Mutating an antibody Fv against an inositol monophosphatase family protein

Target sequence: MTQRLHLVFGGELVTPERTEFKNVDDIHIVGMFPDYQSAHDAWKAEAQRTVDNAHMRYFIAHIHRLRDEEAEASPTEELG

Starting Fv, with each chain numbered sequentially: VH: EVKLVESGGGLVQPGGSLRLSCATSGFTFGDYHMAWVRQPPGKALEWLAFIFRAAYEGTTDYSASVKGRFTISRDNSQSILYLQMNTLRAEDSATYYCARLEVGPGSYVYWGQGTLVTVSA VL: QVLMTQTPLSLPVSLGDQASISCRSSQSLLNSKGNNKLEWYLQKPGQSPKLLIYKASNRASGVPDRFSGSGSGTDFTLKISRVEAEDLGVYYCFQSLDFPRTFGGGTKLEIK

The two are predicted to dock like this:
Amino acid sequence: MTQRLHLVFGGELVTPERTEFKNVDDIHIVGMFPDYQSAHDAWKAEAQRTVDNAHMRYFIAHIHRLRDEEAEASPTEELG
Amino acid sequence: EVKLVESGGGLVQPGGSLRLSCATSGFTFGDYHMAWVRQPPGKALEWLAFIFRAAYEGTTDYSASVKGRFTISRDNSQSILYLQMNTLRAEDSATYYCARLEVGPGSYVYWGQGTLVTVSA
Amino acid sequence: QVLMTQTPLSLPVSLGDQASISCRSSQSLLNSKGNNKLEWYLQKPGQSPKLLIYKASNRASGVPDRFSGSGSGTDFTLKISRVEAEDLGVYYCFQSLDFPRTFGGGTKLEIK
């Protein structure tokens, strides 16, 4: 199985319906993960932890696509 | 005025299936996390299932008692919450409530009136 | 799973009495922000549950000040300073720290 790196990150958004961070310096880098499932598990743990704050959002970035000629635009589960 | 109305309850045999609906109005449904809670007659409330708001693209959580048998889902265009109940057992007999999670307190302030499910041979 | 234990199961009172209901969790409900994720709900006969207290001690909108919540960590108390007829029903504590969420077993407040 080829390693497919995913970055999980998040933080407080300016408004719940947009993806602009209130303060880029405060973005929480959760980690880099070797497959989608491990990234999704980490992402979900943060979504659960922050469920009662509408401004907190977490995202999965498909980092493996930056090095891959077959990388076409595919939506992450959450847009970044 | 926020309204939640459950429907779809009834009598069903063990092993059967039933789908509950929670029709909502008076708020932007897709902006809210939603839950199902049940109460067997004369017994305590039991939290069952949770679905995150629309931005979380169908993310859910379940109690151990129903995981694998029940499926919570939402239709954000029609503002309806669902609970698909499969492989029903006698212990699933209860009044089923839907509830909306409030941002800030993180608590359930708005509830429906409930719909009764009876699982009996 | 977070186990929530309520005592007593039944609490007979006279109108005007003070009432006290206990809730204990199997693990601390204190989150990283210093908030106790503990709620109290009242279910009156024939009605849906209603939120009374959130974050252990904050009264929900419209809840009379004769209701007060206290406690931290694993031990929590709901007090009613002077019980009125509309206070009768079943009280539930509820943890909102971890998934899955869990209710306590309930305490029935009833007239002697």
């Amino acid at each position: 199985m080829t390693q497919r790196l995913h970055l999980v990150f998040g933080g407080e958004l300016v408004t719940p319906e947009r993806t602009e961070f209130k303060n880029v310096d405060d973005i929480h880098i959760v980690g880099m993960f070797p497959d989608y499932q491990s990234a999704h598990d980490a992402w979900k743990a943060e979504a659960q932890r922050t469920v009662d704050n509408a401004h907190m959002r977490y995202f999965i970035a498909h980092i493996h696509r930056l090095r891959d000629e077959e990388a076409e635009a595919s939506p992450t589960e959450e847009l970044g | 005025e926020v309204k939640l109305v459950e429907s779809g309850g009834g009598l069903v045999q063990p092993g059967g299936s039933l789908r509950l609906s929670c029709a909502t109005s008076g708020f932007t449904f897709g902006d809210y996390h939603m839950a199902w809670v049940r109460q067997p007659p004369g017994k305590a409330l039991e939290w069952l299932a949770f679905i995150f708001r629309a931005a979380y693209e169908g993310t859910t959580d379940y109690s151990a008692s129903v995981k694998g048998r029940f499926t919570i889902s939402r239709d954000n265009s029609q503002s309806i919450l669902y609970l698909q109940m499969n492989t029903l057992r006698a212990e699933d007999s209860a009044t089923y409530y839907c509830a909306r999670l409030e941002v800030g307190p993180g608590s359930y302030v708005y509830w429906g009136q409930g719909t009764l499910v009876t699982v009996s041979a | 799973q977070v186990l929530m234990t309520q005592t007593p199961l039944s609490l007979p009172v006279s109108l005007g009495d003070q009432a006290s209901i206990s809730c204990r969790s199997s693990q601390s409900l204190l989150n990283s922000k210093g908030n106790n994720k503990l709620e109290w709900y009242l279910q009156k006969p024939g009605q849906s549950p209603k939120l009374l207290i959130y974050k252990a001690s904050n009264r929900a909108s419209g809840v009379p000040d004769r209701f007060s919540g206290s406690g931290s960590g694993t031990d929590f108390t709901l007090k009613i300073s002077r019980v009125e007829a509309e206070d009768l029903g079943v009280y539930y504590c509820f943890q909102s720290l971890d998934f899955p969420r869990t209710f306590g077993g309930g305490t029935k407040l009833e007239i002697k």

All structures and binding changes here were predicted by computation, and none was measured.

The first candidate was heavy R53K, and the predicted verdict was an impaired binder. In CDR-H2, Arg53 had hydrogen-bonded to the backbone of target Ala54, despite lying near the like-charged Arg57. Lysine only grazed Ala54, and heavy His33 lost its bond to the target's Val51 backbone. The starting design remained the reference, meaning the best so far.

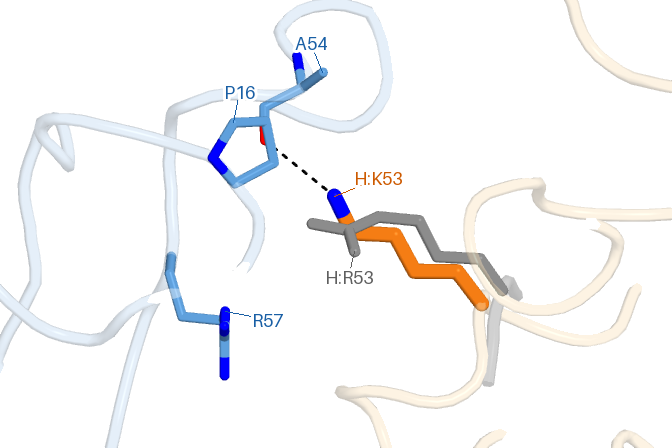
Heavy R53K near target Pro16, Ala54 and Arg57, with the old side chain gray, the new one orange and target residues blue. Dashes in these pictures mark polar contacts in a single prediction; the text follows the consensus of the predictions, so the two can differ.

Binding-wise, heavy F50Y was predicted to be badly impaired. Phe50 in CDR-H2 had rested against target Val51, whereas the tyrosine variant could not be placed reliably. Perhaps this greasy spot had no room or partner for a hydroxyl.

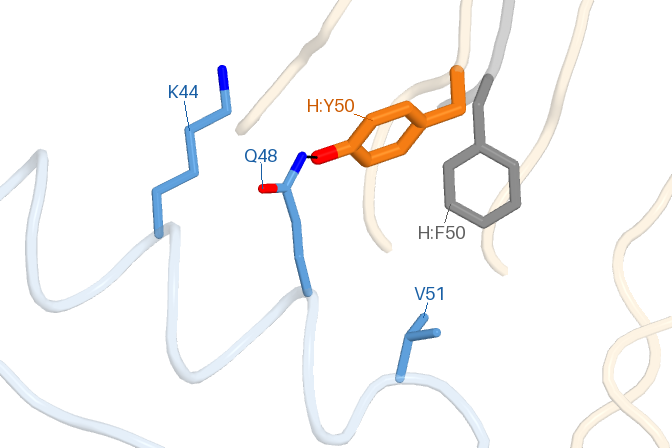
Heavy F50Y with target Lys44, Gln48 and Val51.

Heavy F52Y, compared with the reference, was predicted to enhance affinity. This CDR-H2 ring kept its contacts with target Ala47 and Val51 but traded Gln48 for Lys44. Tyrosine's extra reach probably suited that stretch of helix, although no new hydrogen bond appeared. This became the reference.

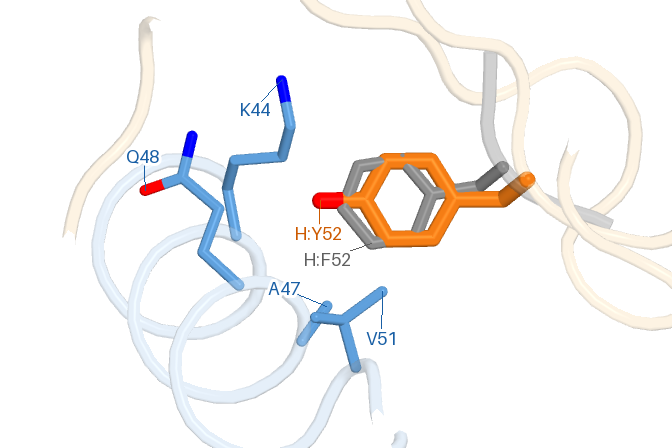
Heavy F52Y with target Lys44, Ala47, Gln48 and Val51.

With heavy R53K in place on this new background, modelled binding was weaker than for the reference. This time lysine kept the bond to the target's Ala54 backbone, so losing that bond could not explain both results. Arginine's broad, flat head may simply have fitted better.

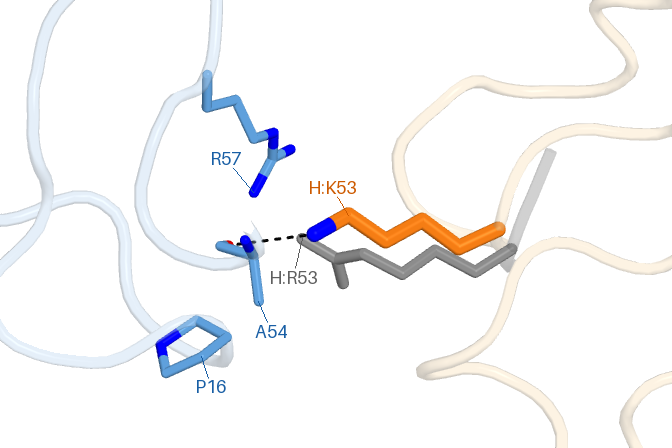
Heavy R53K with target Pro16, Ala54 and Arg57.

Following heavy L101H, the Fv was expected to bind about as tightly as the reference. Leu101 in CDR-H3 had only brushed target Val51. Histidine hydrogen-bonded to Asp52, but heavy Val103 lost contact with target Ala54, possibly cancelling the gain. Leucine stayed.

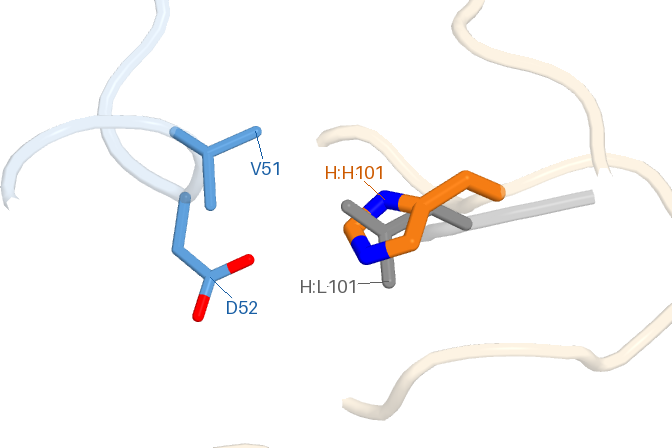
Heavy L101H with target Val51 and Asp52.

When heavy Y52V was made, predicted binding was far worse. Tyr52 had spanned target Lys44, Ala47 and Val51, and with valine no dependable binding arrangement emerged. A short, branched side chain presumably could not cover the same surface.

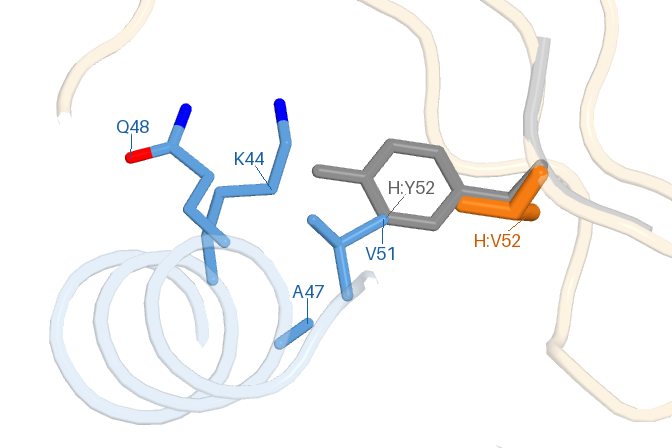
Heavy Y52V laid onto the earlier design's pose, with target Lys44, Ala47, Gln48 and Val51.

Next came light K33R, and the computed verdict was an equivalent binder. Lys33 in CDR-L1 had only skimmed target Asn53, and arginine made no lasting contact. The position seemed too peripheral for this swap to matter, and lysine was retained.

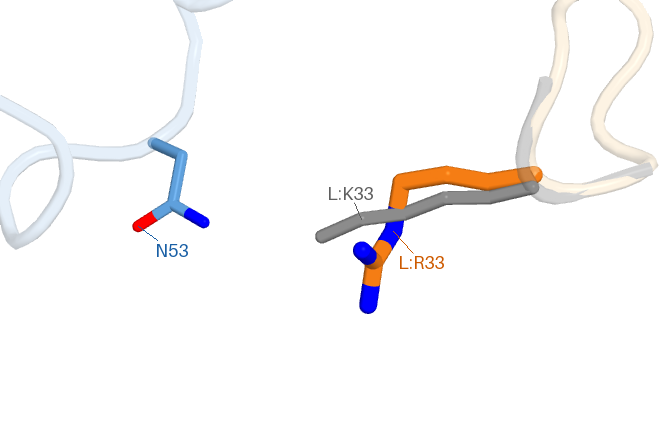
Light K33R with target Asn53.

In terms of predicted binding, heavy Y52T was severely impaired. In place of tyrosine's contacts with target Lys44, Ala47 and Val51, threonine gave no trustworthy complex. Together with the valine result, this suggested that the site needed the ring's bulk, for which a hydroxyl was no substitute.

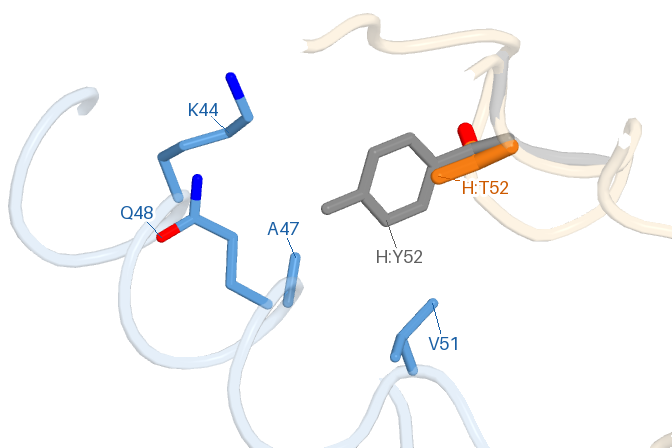
Heavy Y52T laid onto the earlier design's pose, with target Lys44, Ala47, Gln48 and Val51.

Relative to the reference, light K37Y was predicted to raise affinity. Lys37 in CDR-L1 had formed a salt bridge with target Asp52. Tyrosine both hydrogen-bonded to that aspartate and lay against it, while light Lys55 took over the salt bridge. Heavy Leu101 also settled against target Val51, though heavy His33 lost its backbone bond there. The gain plausibly came from enclosing Asp52 more fully while still pairing its charge. This candidate became the reference.

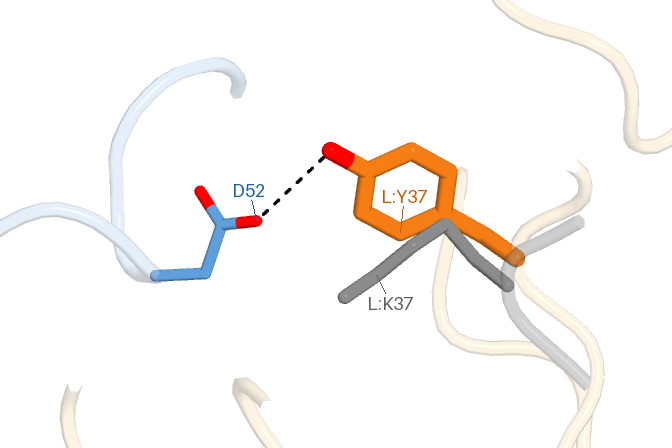
Light K37Y with target Asp52.

With light F99I in place, computed binding was much weaker. Phe99 in CDR-L3 had touched target Gln48 and Val51, but isoleucine reached only Gln48, and heavy Tyr52 lost contact with target Lys44. The ring apparently helped close the pocket around Val51.

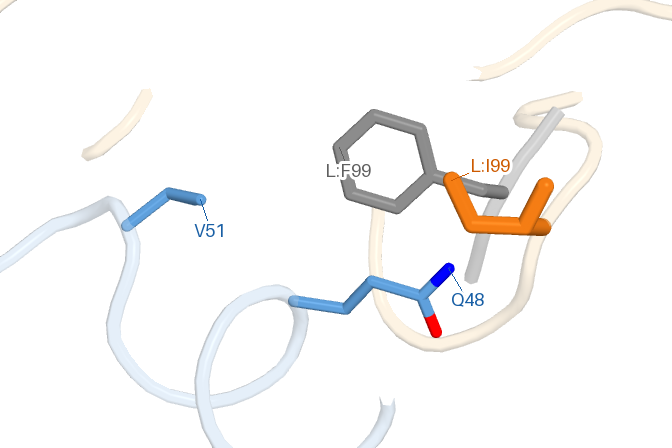
Light F99I with target Gln48 and Val51.

After heavy H33T, the Fv was expected to bind far less tightly. Threonine at this CDR-H1 position still touched target Val51, as histidine had, and heavy Arg53 even gained contacts along target Asn53, Ala54 and Met56. However, heavy Tyr52 lost target Lys44, and light Tyr37 lost its bond to Asp52. Histidine may have been holding the wider interface in register.

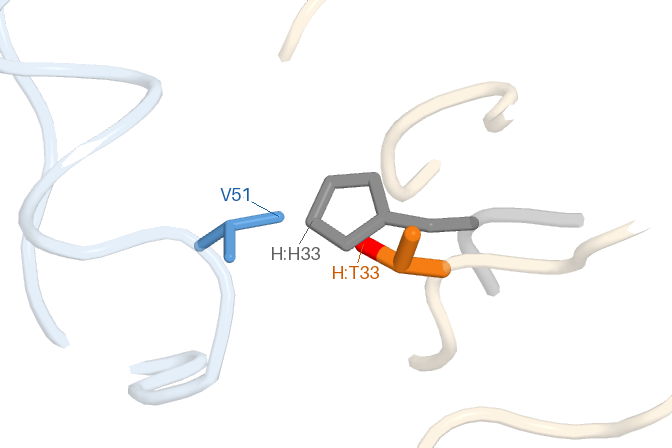
Heavy H33T with target Val51.

If given heavy L101F, the Fv was predicted to bind about equally well. Phenylalanine added target Asp52 to leucine's Val51 contact, and heavy Val103 reached Asp52 and Asn53. Against that, heavy Arg53 and Gly104 lost their bonds to the target backbone, and heavy Tyr56 left target Ala47. This looked like an even trade, and the reference stood.

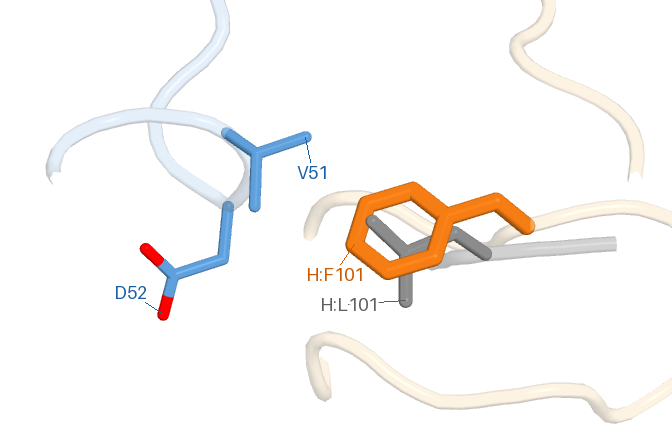
Heavy L101F with target Val51 and Asp52.

For heavy G106R, the predicted verdict was a greatly impaired binder. Gly106 in CDR-H3 had hardly reached target Asp52. Arginine formed a salt bridge with it, leaned on Val51 and Asp52, and bonded to the target's Arg49 backbone. Heavy His33 regained its Val51 bond, while light Lys55 lost its bridge to Asp52. These contacts did not explain so large a drop, though the loop may have needed glycine's flexibility.

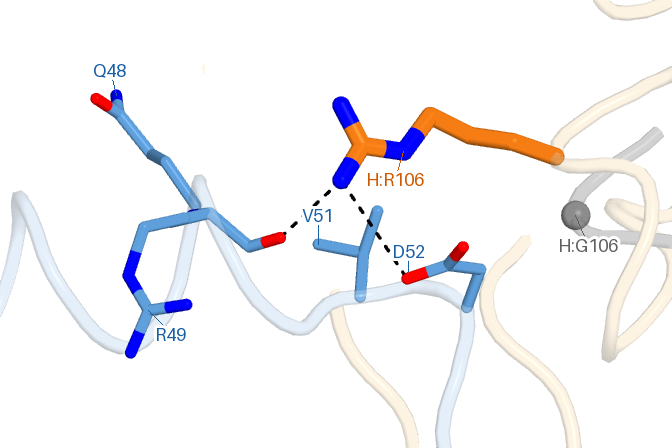
Heavy G106R with target Gln48, Arg49, Val51 and Asp52.

As for binding, heavy T59W was modelled as heavily impaired. Thr59 in CDR-H2 had nestled against target Trp43 and Lys44, and the tryptophan variant found no convincing placement. Its indole was probably too bulky to sit against that helix.

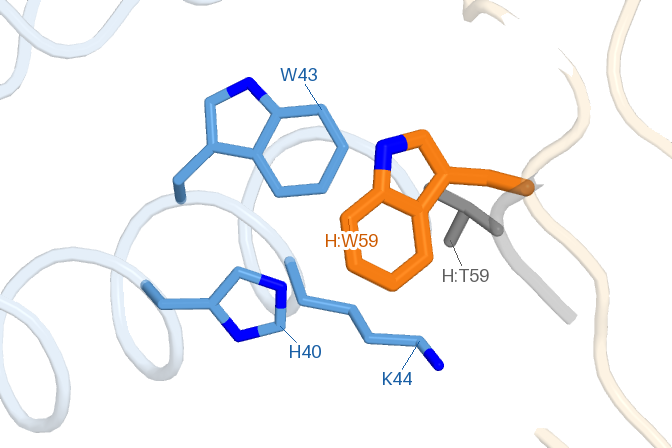
Heavy T59W with target His40, Trp43 and Lys44.

Heavy V103F, set against the reference, was predicted to improve affinity. Val103 in CDR-H3 had touched only target Ala54, whereas phenylalanine lay along Asp52, Asn53 and Ala54. Heavy His33 also recovered its bond to the target's Val51 backbone. A flat ring seemed well suited to covering this loop, and the mutation was carried forward.

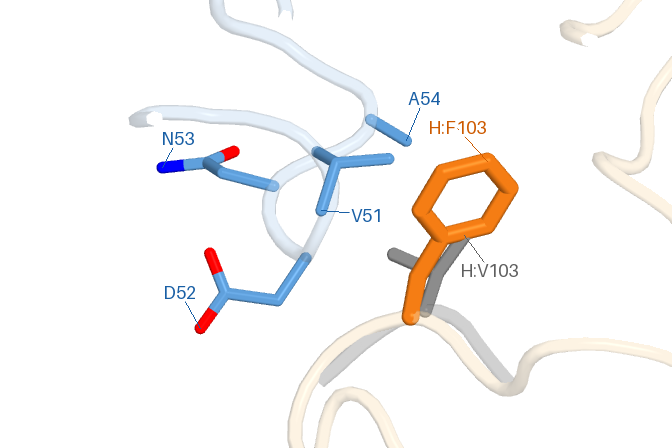
Heavy V103F with target Val51, Asp52, Asn53 and Ala54.

With heavy F103Y in place, predicted binding was about the same as for the reference. Tyrosine covered the same target residues, Asp52 to Ala54, while heavy His33 and Arg53 lost their bonds to the target backbone. The hydroxyl offered no evident benefit, so phenylalanine stayed.

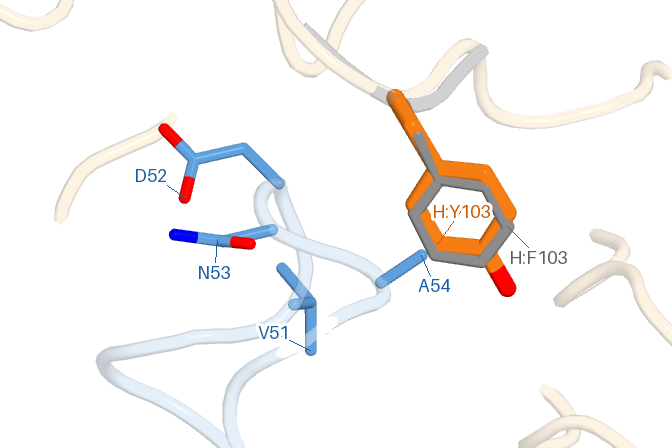
Heavy F103Y with target Val51, Asp52, Asn53 and Ala54.

The best design combined heavy F52Y, light K37Y and heavy V103F. It was predicted to bind far better than the starting Fv, with a confidently modelled interface.

Final sequence: VH: EVKLVESGGGLVQPGGSLRLSCATSGFTFGDYHMAWVRQPPGKALEWLAFIYRAAYEGTTDYSASVKGRFTISRDNSQSILYLQMNTLRAEDSATYYCARLEFGPGSYVYWGQGTLVTVSA VL: QVLMTQTPLSLPVSLGDQASISCRSSQSLLNSKGNNYLEWYLQKPGQSPKLLIYKASNRASGVPDRFSGSGSGTDFTLKISRVEAEDLGVYYCFQSLDFPRTFGGGTKLEIK

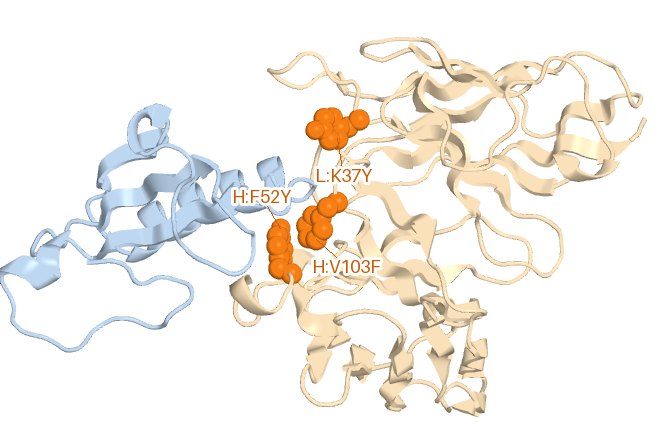
The whole final complex, with the target pale blue, the binder pale orange and side chains that differ from the start as orange spheres.

Overall, the predictions favored rings around target Val51: histidine at heavy 33, phenylalanine at heavy 50 and light 99, and tyrosine at heavy 52. On the adjoining target loop, they favored light Tyr37 and Lys55 sharing Asp52, an aromatic at heavy 103 covering Asp52 to Ala54, and arginine over lysine at heavy 53. Along the target helix, heavy Tyr56 and Thr59 lay against Trp43, while heavy Asp61 paired with Lys44 and Gln48, although positions 56 and 61 were never varied.

The swaps tried at heavy 101 and light 33 made little predicted difference. The models argued against replacing the rings at heavy 33, heavy 52 or light 99 with smaller side chains, adding a hydroxyl at heavy 50, or putting a large residue at heavy 59 or 106. They favored added contact where it extended a side chain's existing coverage and left most neighboring interactions intact.